Designing a nanobody against NifZ

The target is NifZ from Magnetospirillum gryphiswaldense, and the binder is a nanobody of 122 residues. Nothing here is measured: all structures and binding outcomes are computed predictions.

Target sequence: MVEAEASELYGPPAFEPGEKVHSIREIRNDGTYPGLAMGEFLIHRGDVGYVKSVGTYLNRFYVYAIDFVDRGMLVGMRTHEIESLEQPQ

Starting nanobody: QVQLQESGGGLVQAGGSLRLSCAVSGSTSSIIFLDWYRQAPGKQRELVASLNIGGGTNYADSVKGRFTITRDNAKNTVYLQMNSLKPEDTAVYYCHANTRLGGLRFLSKSYWGQGTQVTVSS

Predicted complex (target, then binder):
Amino acid sequence: MVEAEASELYGPPAFEPGEKVHSIREIRNDGTYPGLAMGEFLIHRGDVGYVKSVGTYLNRFYVYAIDFVDRGMLVGMRTHEIESLEQPQ
Amino acid sequence: QVQLQESGGGLVQAGGSLRLSCAVSGSTSSIIFLDWYRQAPGKQRELVASLNIGGGTNYADSVKGRFTITRDNAKNTVYLQMNSLKPEDTAVYYCHANTRLGGLRFLSKSYWGQGTQVTVSS
Repeated sequence: MVEAEASELYGPPAFEPGEKVHSIREIRNDGTYPGLAMGEFLIHRGDVGYVKSVGTYLNRFYVYAIDFVDRGMLVGMRTHEIESLEQPQ
Repeated sequence: QVQLQESGGGLVQAGGSLRLSCAVSGSTSSIIFLDWYRQAPGKQRELVASLNIGGGTNYADSVKGRFTITRDNAKNTVYLQMNSLKPEDTAVYYCHANTRLGGLRFLSKSYWGQGTQVTVSS
């Protein structure tokens, strides 16, 4: 049994730049967003955003830069933290 | 801090063209994206066009082939050239910038212009 999770990079990114998405997670300030308290919820479930770029992390995971319009911030999101508002089921 | 000021909006006939301008000032070296968003009455603000610092562009499907985002670095101005305008393009258009933060999760802070109205008559 492999201890590490499978790499996402064997397949294409789930989301494309320009795609409309929403968060399915609540995300707290890890202390790196200036001017707001550590631990304060900054992104809420249902918040709408747009994919600005697609990157990778640890050569295993896609990380999507999502511009959350109503929150005023660009946030690095994992595949399972967002859902498309444009793709058919 | 970044300041954004849009201009060039107005009334135009369907099929016509319009060029929006956005004057960008302040701490411009930290900008990683420059964008145009739009908001029609009763709708959420939506991405129209995006320009990254490497010159790459992205467009909403509804405007591809009709709208072009460009930047004039000497003038610190970003433009949206809008051709073949349709009544559906009627909205307030907003200039937007993402500025770099140093974090791994929270990548940038947003700055918005005041908006400029575009009205496309049939």

Numbering runs sequentially along each chain, without an antibody scheme. The starting nanobody lays its CDR3 loop along the target strand from Gly72 to Gly76, pairing backbone to backbone. Its framework rests against target Tyr50 and Val69, while CDR1 reaches target Lys52 and CDR2 reaches target Pro17. Each mutant changes the nanobody and is compared with the running best, initially this design.

What happens on changing serine 50 to tyrosine in CDR2, where the serine only grazes target Lys52?

Result: Predicted affinity holds about level, and the serine stays. The tyrosine lies against Lys52 and hydrogen-bonds to its backbone, but these added contacts bring no clear benefit.

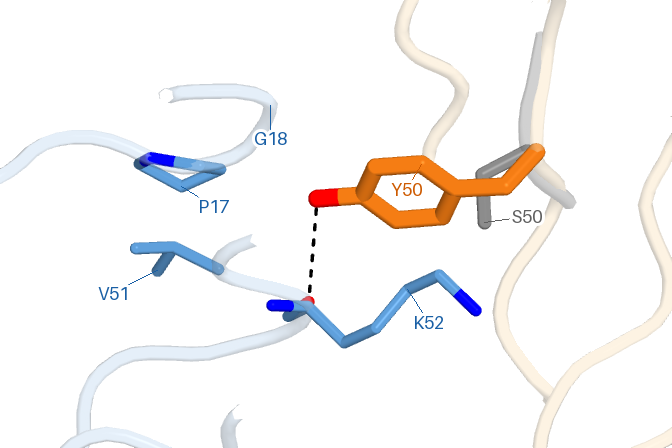
Serine 50 to tyrosine near target Pro17, Gly18, Val51 and Lys52, with the old side chain gray, the new one orange and target residues blue. The close-ups each come from a single predicted structure, whose polar contacts are dashed; the text follows the consensus of the predictions, so the two can differ.

In CDR3, Asn98 hydrogen-bonds to target Lys52 and Asp67. What does asparagine 98 to aspartate do?

Result: The change is predicted to diminish binding and is dropped. The mutant cannot be placed reliably, but a negative charge beside Asp67 is a plausible cause.

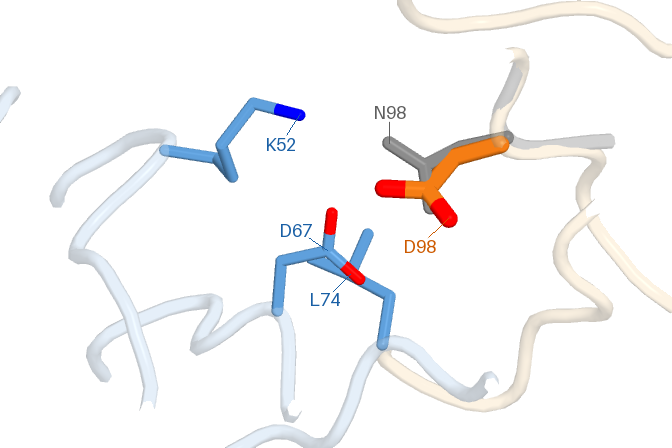
Asparagine 98 to aspartate, overlaid on the earlier design's pose, with target Lys52, Asp67 and Leu74.

Ser110 of CDR3 sits against target Gly72 and hydrogen-bonds to its backbone. How does serine 110 to leucine fare?

Result: Predicted affinity falls sharply, and the binding geometry becomes uncertain. Leucine may be too bulky for a spot so close to the target's main chain.

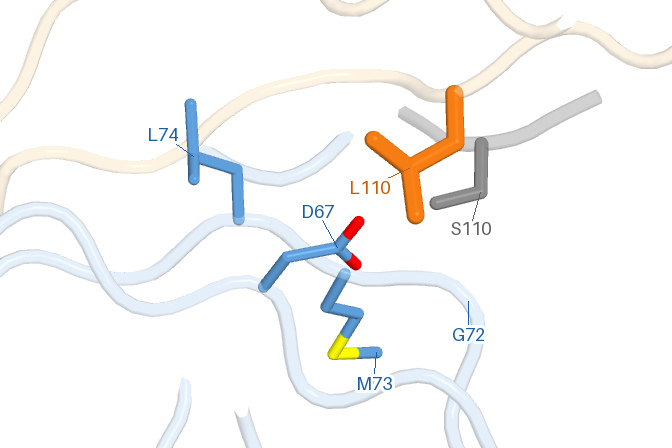
Serine 110 to leucine beside target Asp67, Gly72, Met73 and Leu74.

What about lysine 109 to methionine, at a CDR3 residue that just brushes target Tyr33 and Gly72?

Result: This mutant underperforms badly in silico and yields no dependable structure. The lysine's faint contacts do not explain so large a loss, though its charge or polar tip may matter.

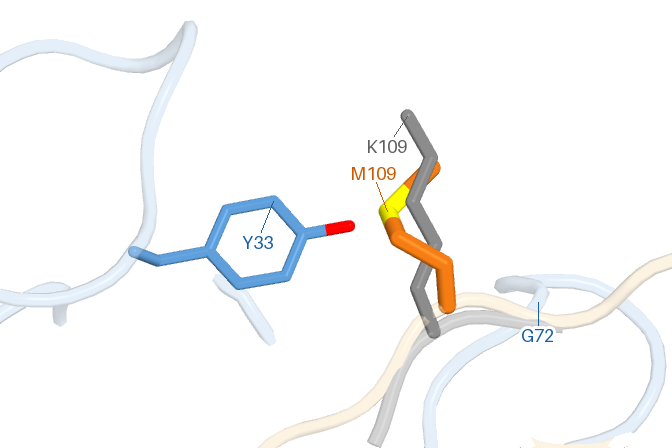
Lysine 109 to methionine near target Tyr33 and Gly72.

Ser108 of CDR3 pairs its backbone with target Leu74 and leans on that residue. What follows from serine 108 to leucine?

Result: The predicted effect is strongly negative, so the starting design remains the running best. With no trustworthy model, we can only infer that a large side chain crowds the paired strands.

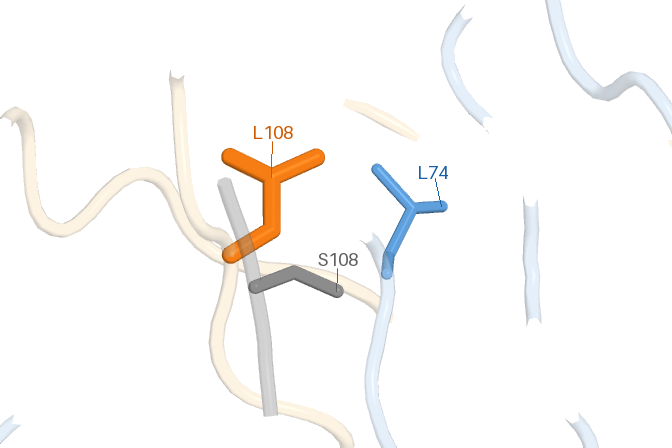
Serine 108 to leucine next to target Leu74.

Next door, Leu107 contacts target Ala65, Leu74, Val75 and Gly76, and bonds to the Leu74 backbone. Where does leucine 107 to phenylalanine rank?

Result: It ranks far lower, with its placement unresolved. Both side chains are hydrophobic, so the rigid ring is probably the wrong shape for this patch.

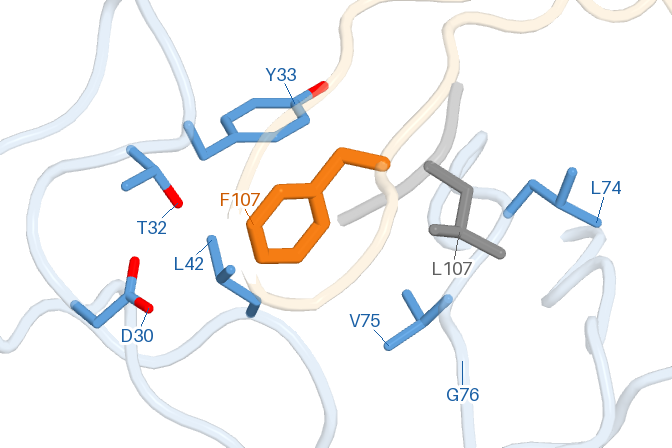
Leucine 107 to phenylalanine among target Asp30, Thr32, Tyr33, Leu42, Leu74, Val75 and Gly76.

In CDR1, Phe33 lies over target Lys52 and Leu74. What comes of phenylalanine 33 to tyrosine?

Result: Predicted affinity falls, and the change is set aside. The modelled complex is doubtful, but the added hydroxyl may lack room or a partner on this largely nonpolar surface.

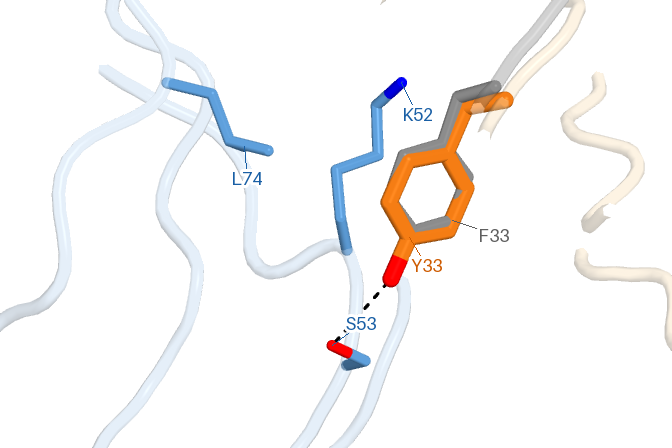
Phenylalanine 33 to tyrosine with target Lys52, Ser53 and Leu74.

Leu104 of CDR3 has no lasting contact with the target. What does leucine 104 to glycine bring?

Result: The change is predicted to boost binding, and this mutant becomes the running best. The glycine only skims target Thr32. Nanobody Arg105 and Phe106 lose touch with target Val75 and Arg28 respectively, and nanobody Asp61 nears the like charge of target Glu86. These contacts do not explain the gain; perhaps glycine lets the loop turn more easily.

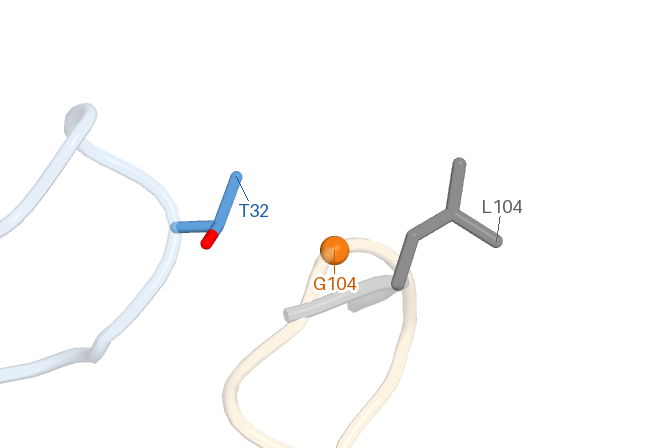
Leucine 104 to glycine near target Thr32.

With Gly104 in place, Lys109 still only brushes target Tyr33 and Gly72. How does lysine 109 to arginine compare?

Result: Predicted affinity rises, and the arginine is carried forward. It hydrogen-bonds to Tyr33 and the backbone of target Pro34, and nanobody Asp61 is no longer close to target Glu86. Arginine keeps the charge that methionine lacked, and its broader tip probably reaches this loop better than lysine's.

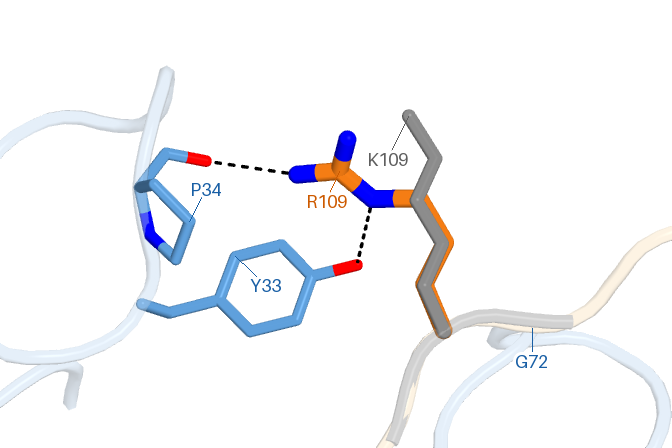
Lysine 109 to arginine with target Tyr33, Pro34 and Gly72.

Phe106 of CDR3 nestles among target Ile27, Asn29, Tyr33, Leu42, Met73 and Val75. What is the effect of phenylalanine 106 to aspartate?

Result: The mutant ranks far lower and settles into no convincing arrangement. A small charged group would leave this mostly hydrophobic pocket unfilled and be costly to bury.

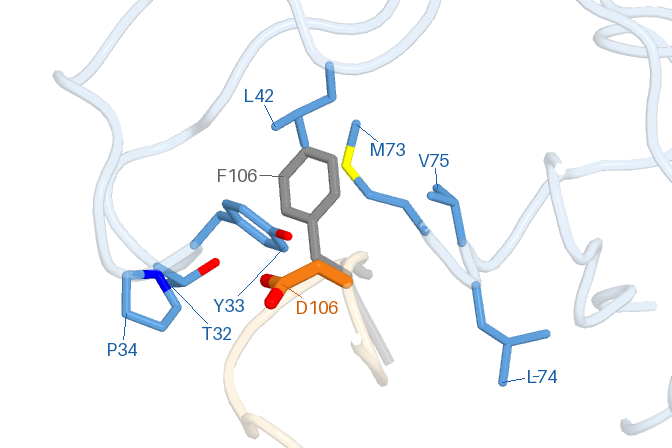
Phenylalanine 106 to aspartate amid target Thr32, Tyr33, Pro34, Leu42, Met73, Leu74 and Val75.

Back in CDR1, where the ring covers target Lys52 and Leu74, what does phenylalanine 33 to isoleucine do?

Result: The predicted effect is strongly negative, and the docking is uncertain. Taken with the tyrosine mutant, this suggests that the site prefers a flat, wholly nonpolar ring.

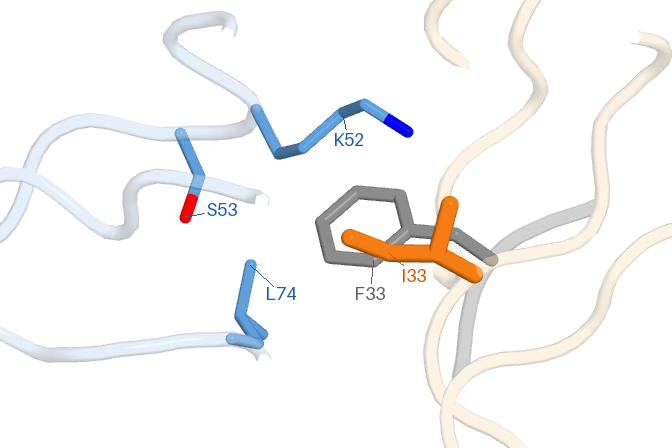
Phenylalanine 33 to isoleucine with target Lys52, Ser53 and Leu74.

Asp35 of CDR1 forms a salt bridge with target Lys52 but also lies near the negative target Asp67. How does aspartate 35 to serine turn out?

Result: Predicted binding is essentially unchanged, so the aspartate stays. Serine hydrogen-bonds to Lys52, with small contact shifts elsewhere. Losing the attraction and the repulsion together may roughly cancel out.

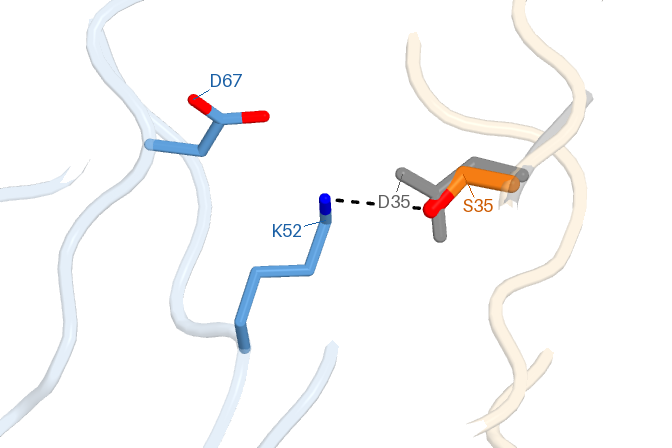
Aspartate 35 to serine near target Lys52 and Asp67.

What happens with asparagine 98 to tryptophan, at the residue linking target Lys52 and Asp67?

Result: Predicted affinity drops steeply, and no reliable complex emerges. Tryptophan is probably too large here, and it cannot both donate and accept hydrogen bonds as the asparagine's amide does.

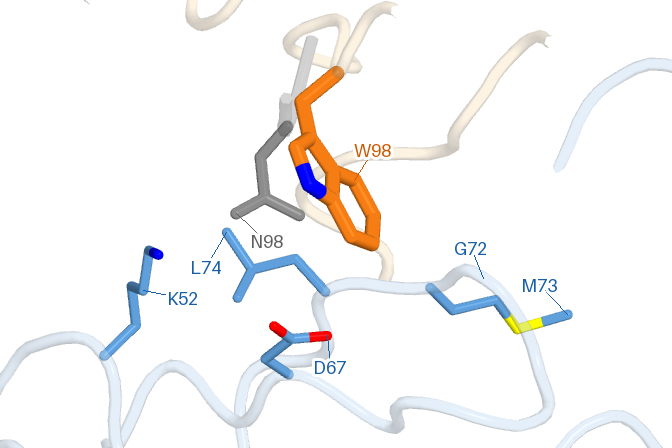
Asparagine 98 to tryptophan among target Lys52, Asp67, Gly72, Met73 and Leu74.

Ser108 still rests on target Leu74 and pairs with its backbone. What about serine 108 to glycine?

Result: This mutant outperforms the running best by a wide margin in silico and replaces it. The backbone pairing survives, while nanobody Asn98 gains contact with Leu74 and nanobody Leu107 with target Gly76. The serine hydroxyl may have been a poor fit in a tight, nonpolar space.

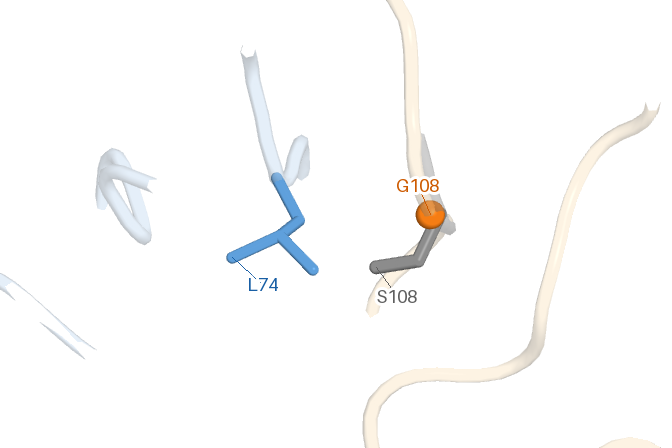
Serine 108 to glycine next to target Leu74.

Gly108 now meets target Leu74 through backbone pairing alone. Where does glycine 108 to alanine lead?

Result: The predicted effect is positive, and alanine takes over in the running best. It keeps the pairing and rests against Leu74. A methyl group seems to supply nonpolar contact without serine's hydroxyl or leucine's bulk, and it may also stiffen the strand.

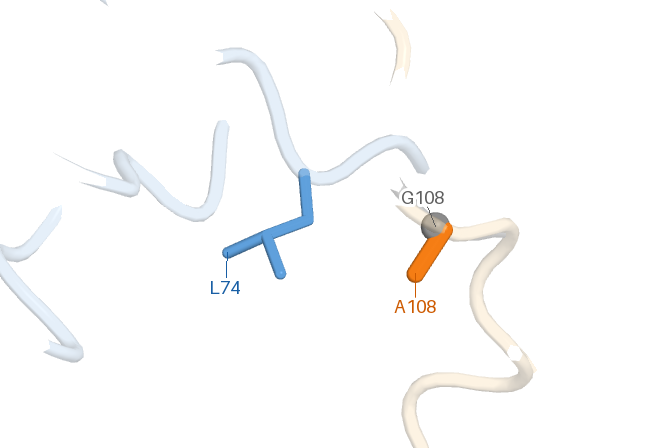
Glycine 108 to alanine next to target Leu74.

Ser110 lies against target Gly72, backbone bonded to backbone. How does serine 110 to threonine rank?

Result: It ranks lower and is not kept. Threonine retains those contacts, adds hydrogen bonding to the Gly72 backbone and touches target Met73, while nanobody His96 bonds to target Asp67. The extra contacts do not account for the decline, though, as with leucine, added bulk may strain the fit.

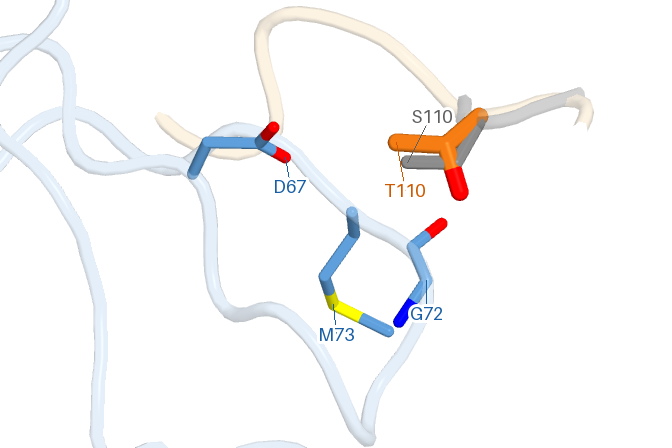
Serine 110 to threonine beside target Asp67, Gly72 and Met73.

Arg105 of CDR3 touches target Ile27, hydrogen-bonds to the backbone of target Gly76 and forms a salt bridge with target Glu81. What follows from arginine 105 to tyrosine?

Result: The change is predicted to diminish binding greatly. Tyrosine makes only glancing contact with target Ala65 and Leu74. Nanobody Phe106 leaves target Ile27, Asn29 and Tyr33 for Val63 and Gly76, suggesting that the arginine helps hold the loop in register.

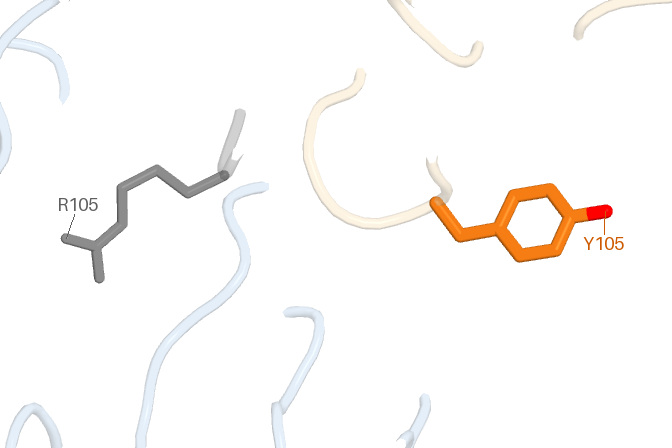
Arginine 105 to tyrosine, with the old binder overlaid on the new pose and no target residue near enough to draw.

In the present running best, Asn98 still hydrogen-bonds to target Lys52 and Asp67. What does asparagine 98 to aspartate do in this setting?

Result: It underperforms severely in silico. The aspartate holds no steady contact, and nanobody Phe33, Arg45 and Asn58 stop resting on target Leu74, Val69 and Pro17 respectively. Repulsion from Asp67 plausibly loosens the wider interface.

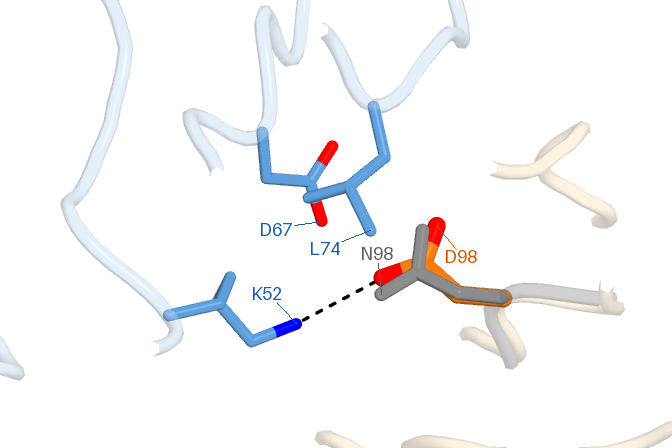
Asparagine 98 to aspartate with target Lys52, Asp67 and Leu74.

Leu107 covers target Ala65, Leu74, Val75 and Gly76. What is the effect of leucine 107 to methionine?

Result: The two designs rank about equally, and leucine is retained. Methionine loses Val75 but keeps the other contacts and the backbone pairing with Leu74. Its flexible chain apparently adapts where phenylalanine's ring could not.

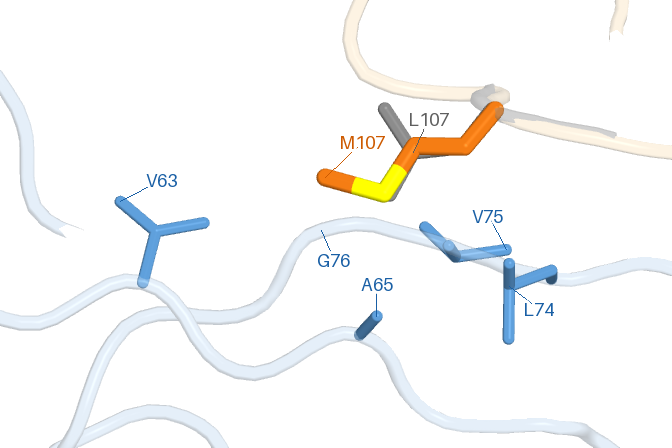
Leucine 107 to methionine with target Val63, Ala65, Leu74, Val75 and Gly76.

The best design overall carries leucine 104 to glycine, serine 108 to alanine and lysine 109 to arginine. It ranks far higher than the start in silico, and its interface is modelled with confidence, although Arg109's earlier hydrogen bonds are not among its steady contacts.

Final nanobody: QVQLQESGGGLVQAGGSLRLSCAVSGSTSSIIFLDWYRQAPGKQRELVASLNIGGGTNYADSVKGRFTITRDNAKNTVYLQMNSLKPEDTAVYYCHANTRLGGGRFLARSYWGQGTQVTVSS

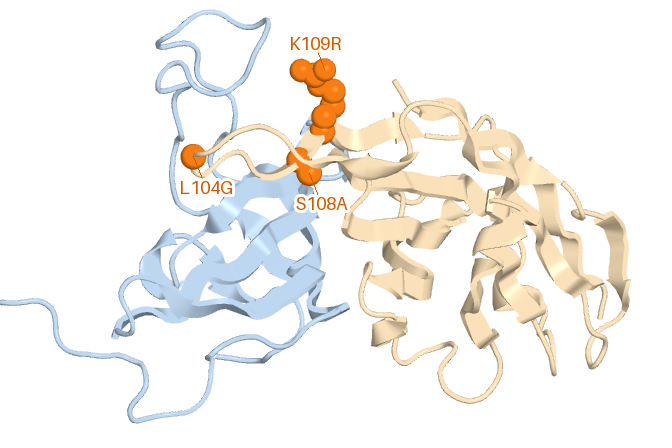
The final complex, with the target pale blue, the binder pale orange and side chains that differ from the start as orange spheres.

So what does NifZ want from a binder? The predictions favor a CDR3 that pairs with target Gly72, Leu74 and Gly76. Along the nanobody, they favor glycine at 104, Arg105 reaching target Glu81, Phe106 filling the hydrophobic pocket, and leucine or methionine at 107. Position 108 does best with a tiny nonpolar side chain, 109 with arginine and 110 with a small serine.

Around target Lys52, the predictions favor the nanobody's plain Phe33 ring and a neutral Asn98 that also reaches target Asp67, while positions 35 and 50 allow some latitude. Framework Tyr37, Arg45, Leu47 and Trp112 cover target Tyr50 and Val69 but are untested. The predictions argue against bulk at 98, 108 and 110, negative charge at 98 and 106, aromatic rings at 105 and 107, and methionine at 109. Extra contacts alone do not ensure better predicted binding.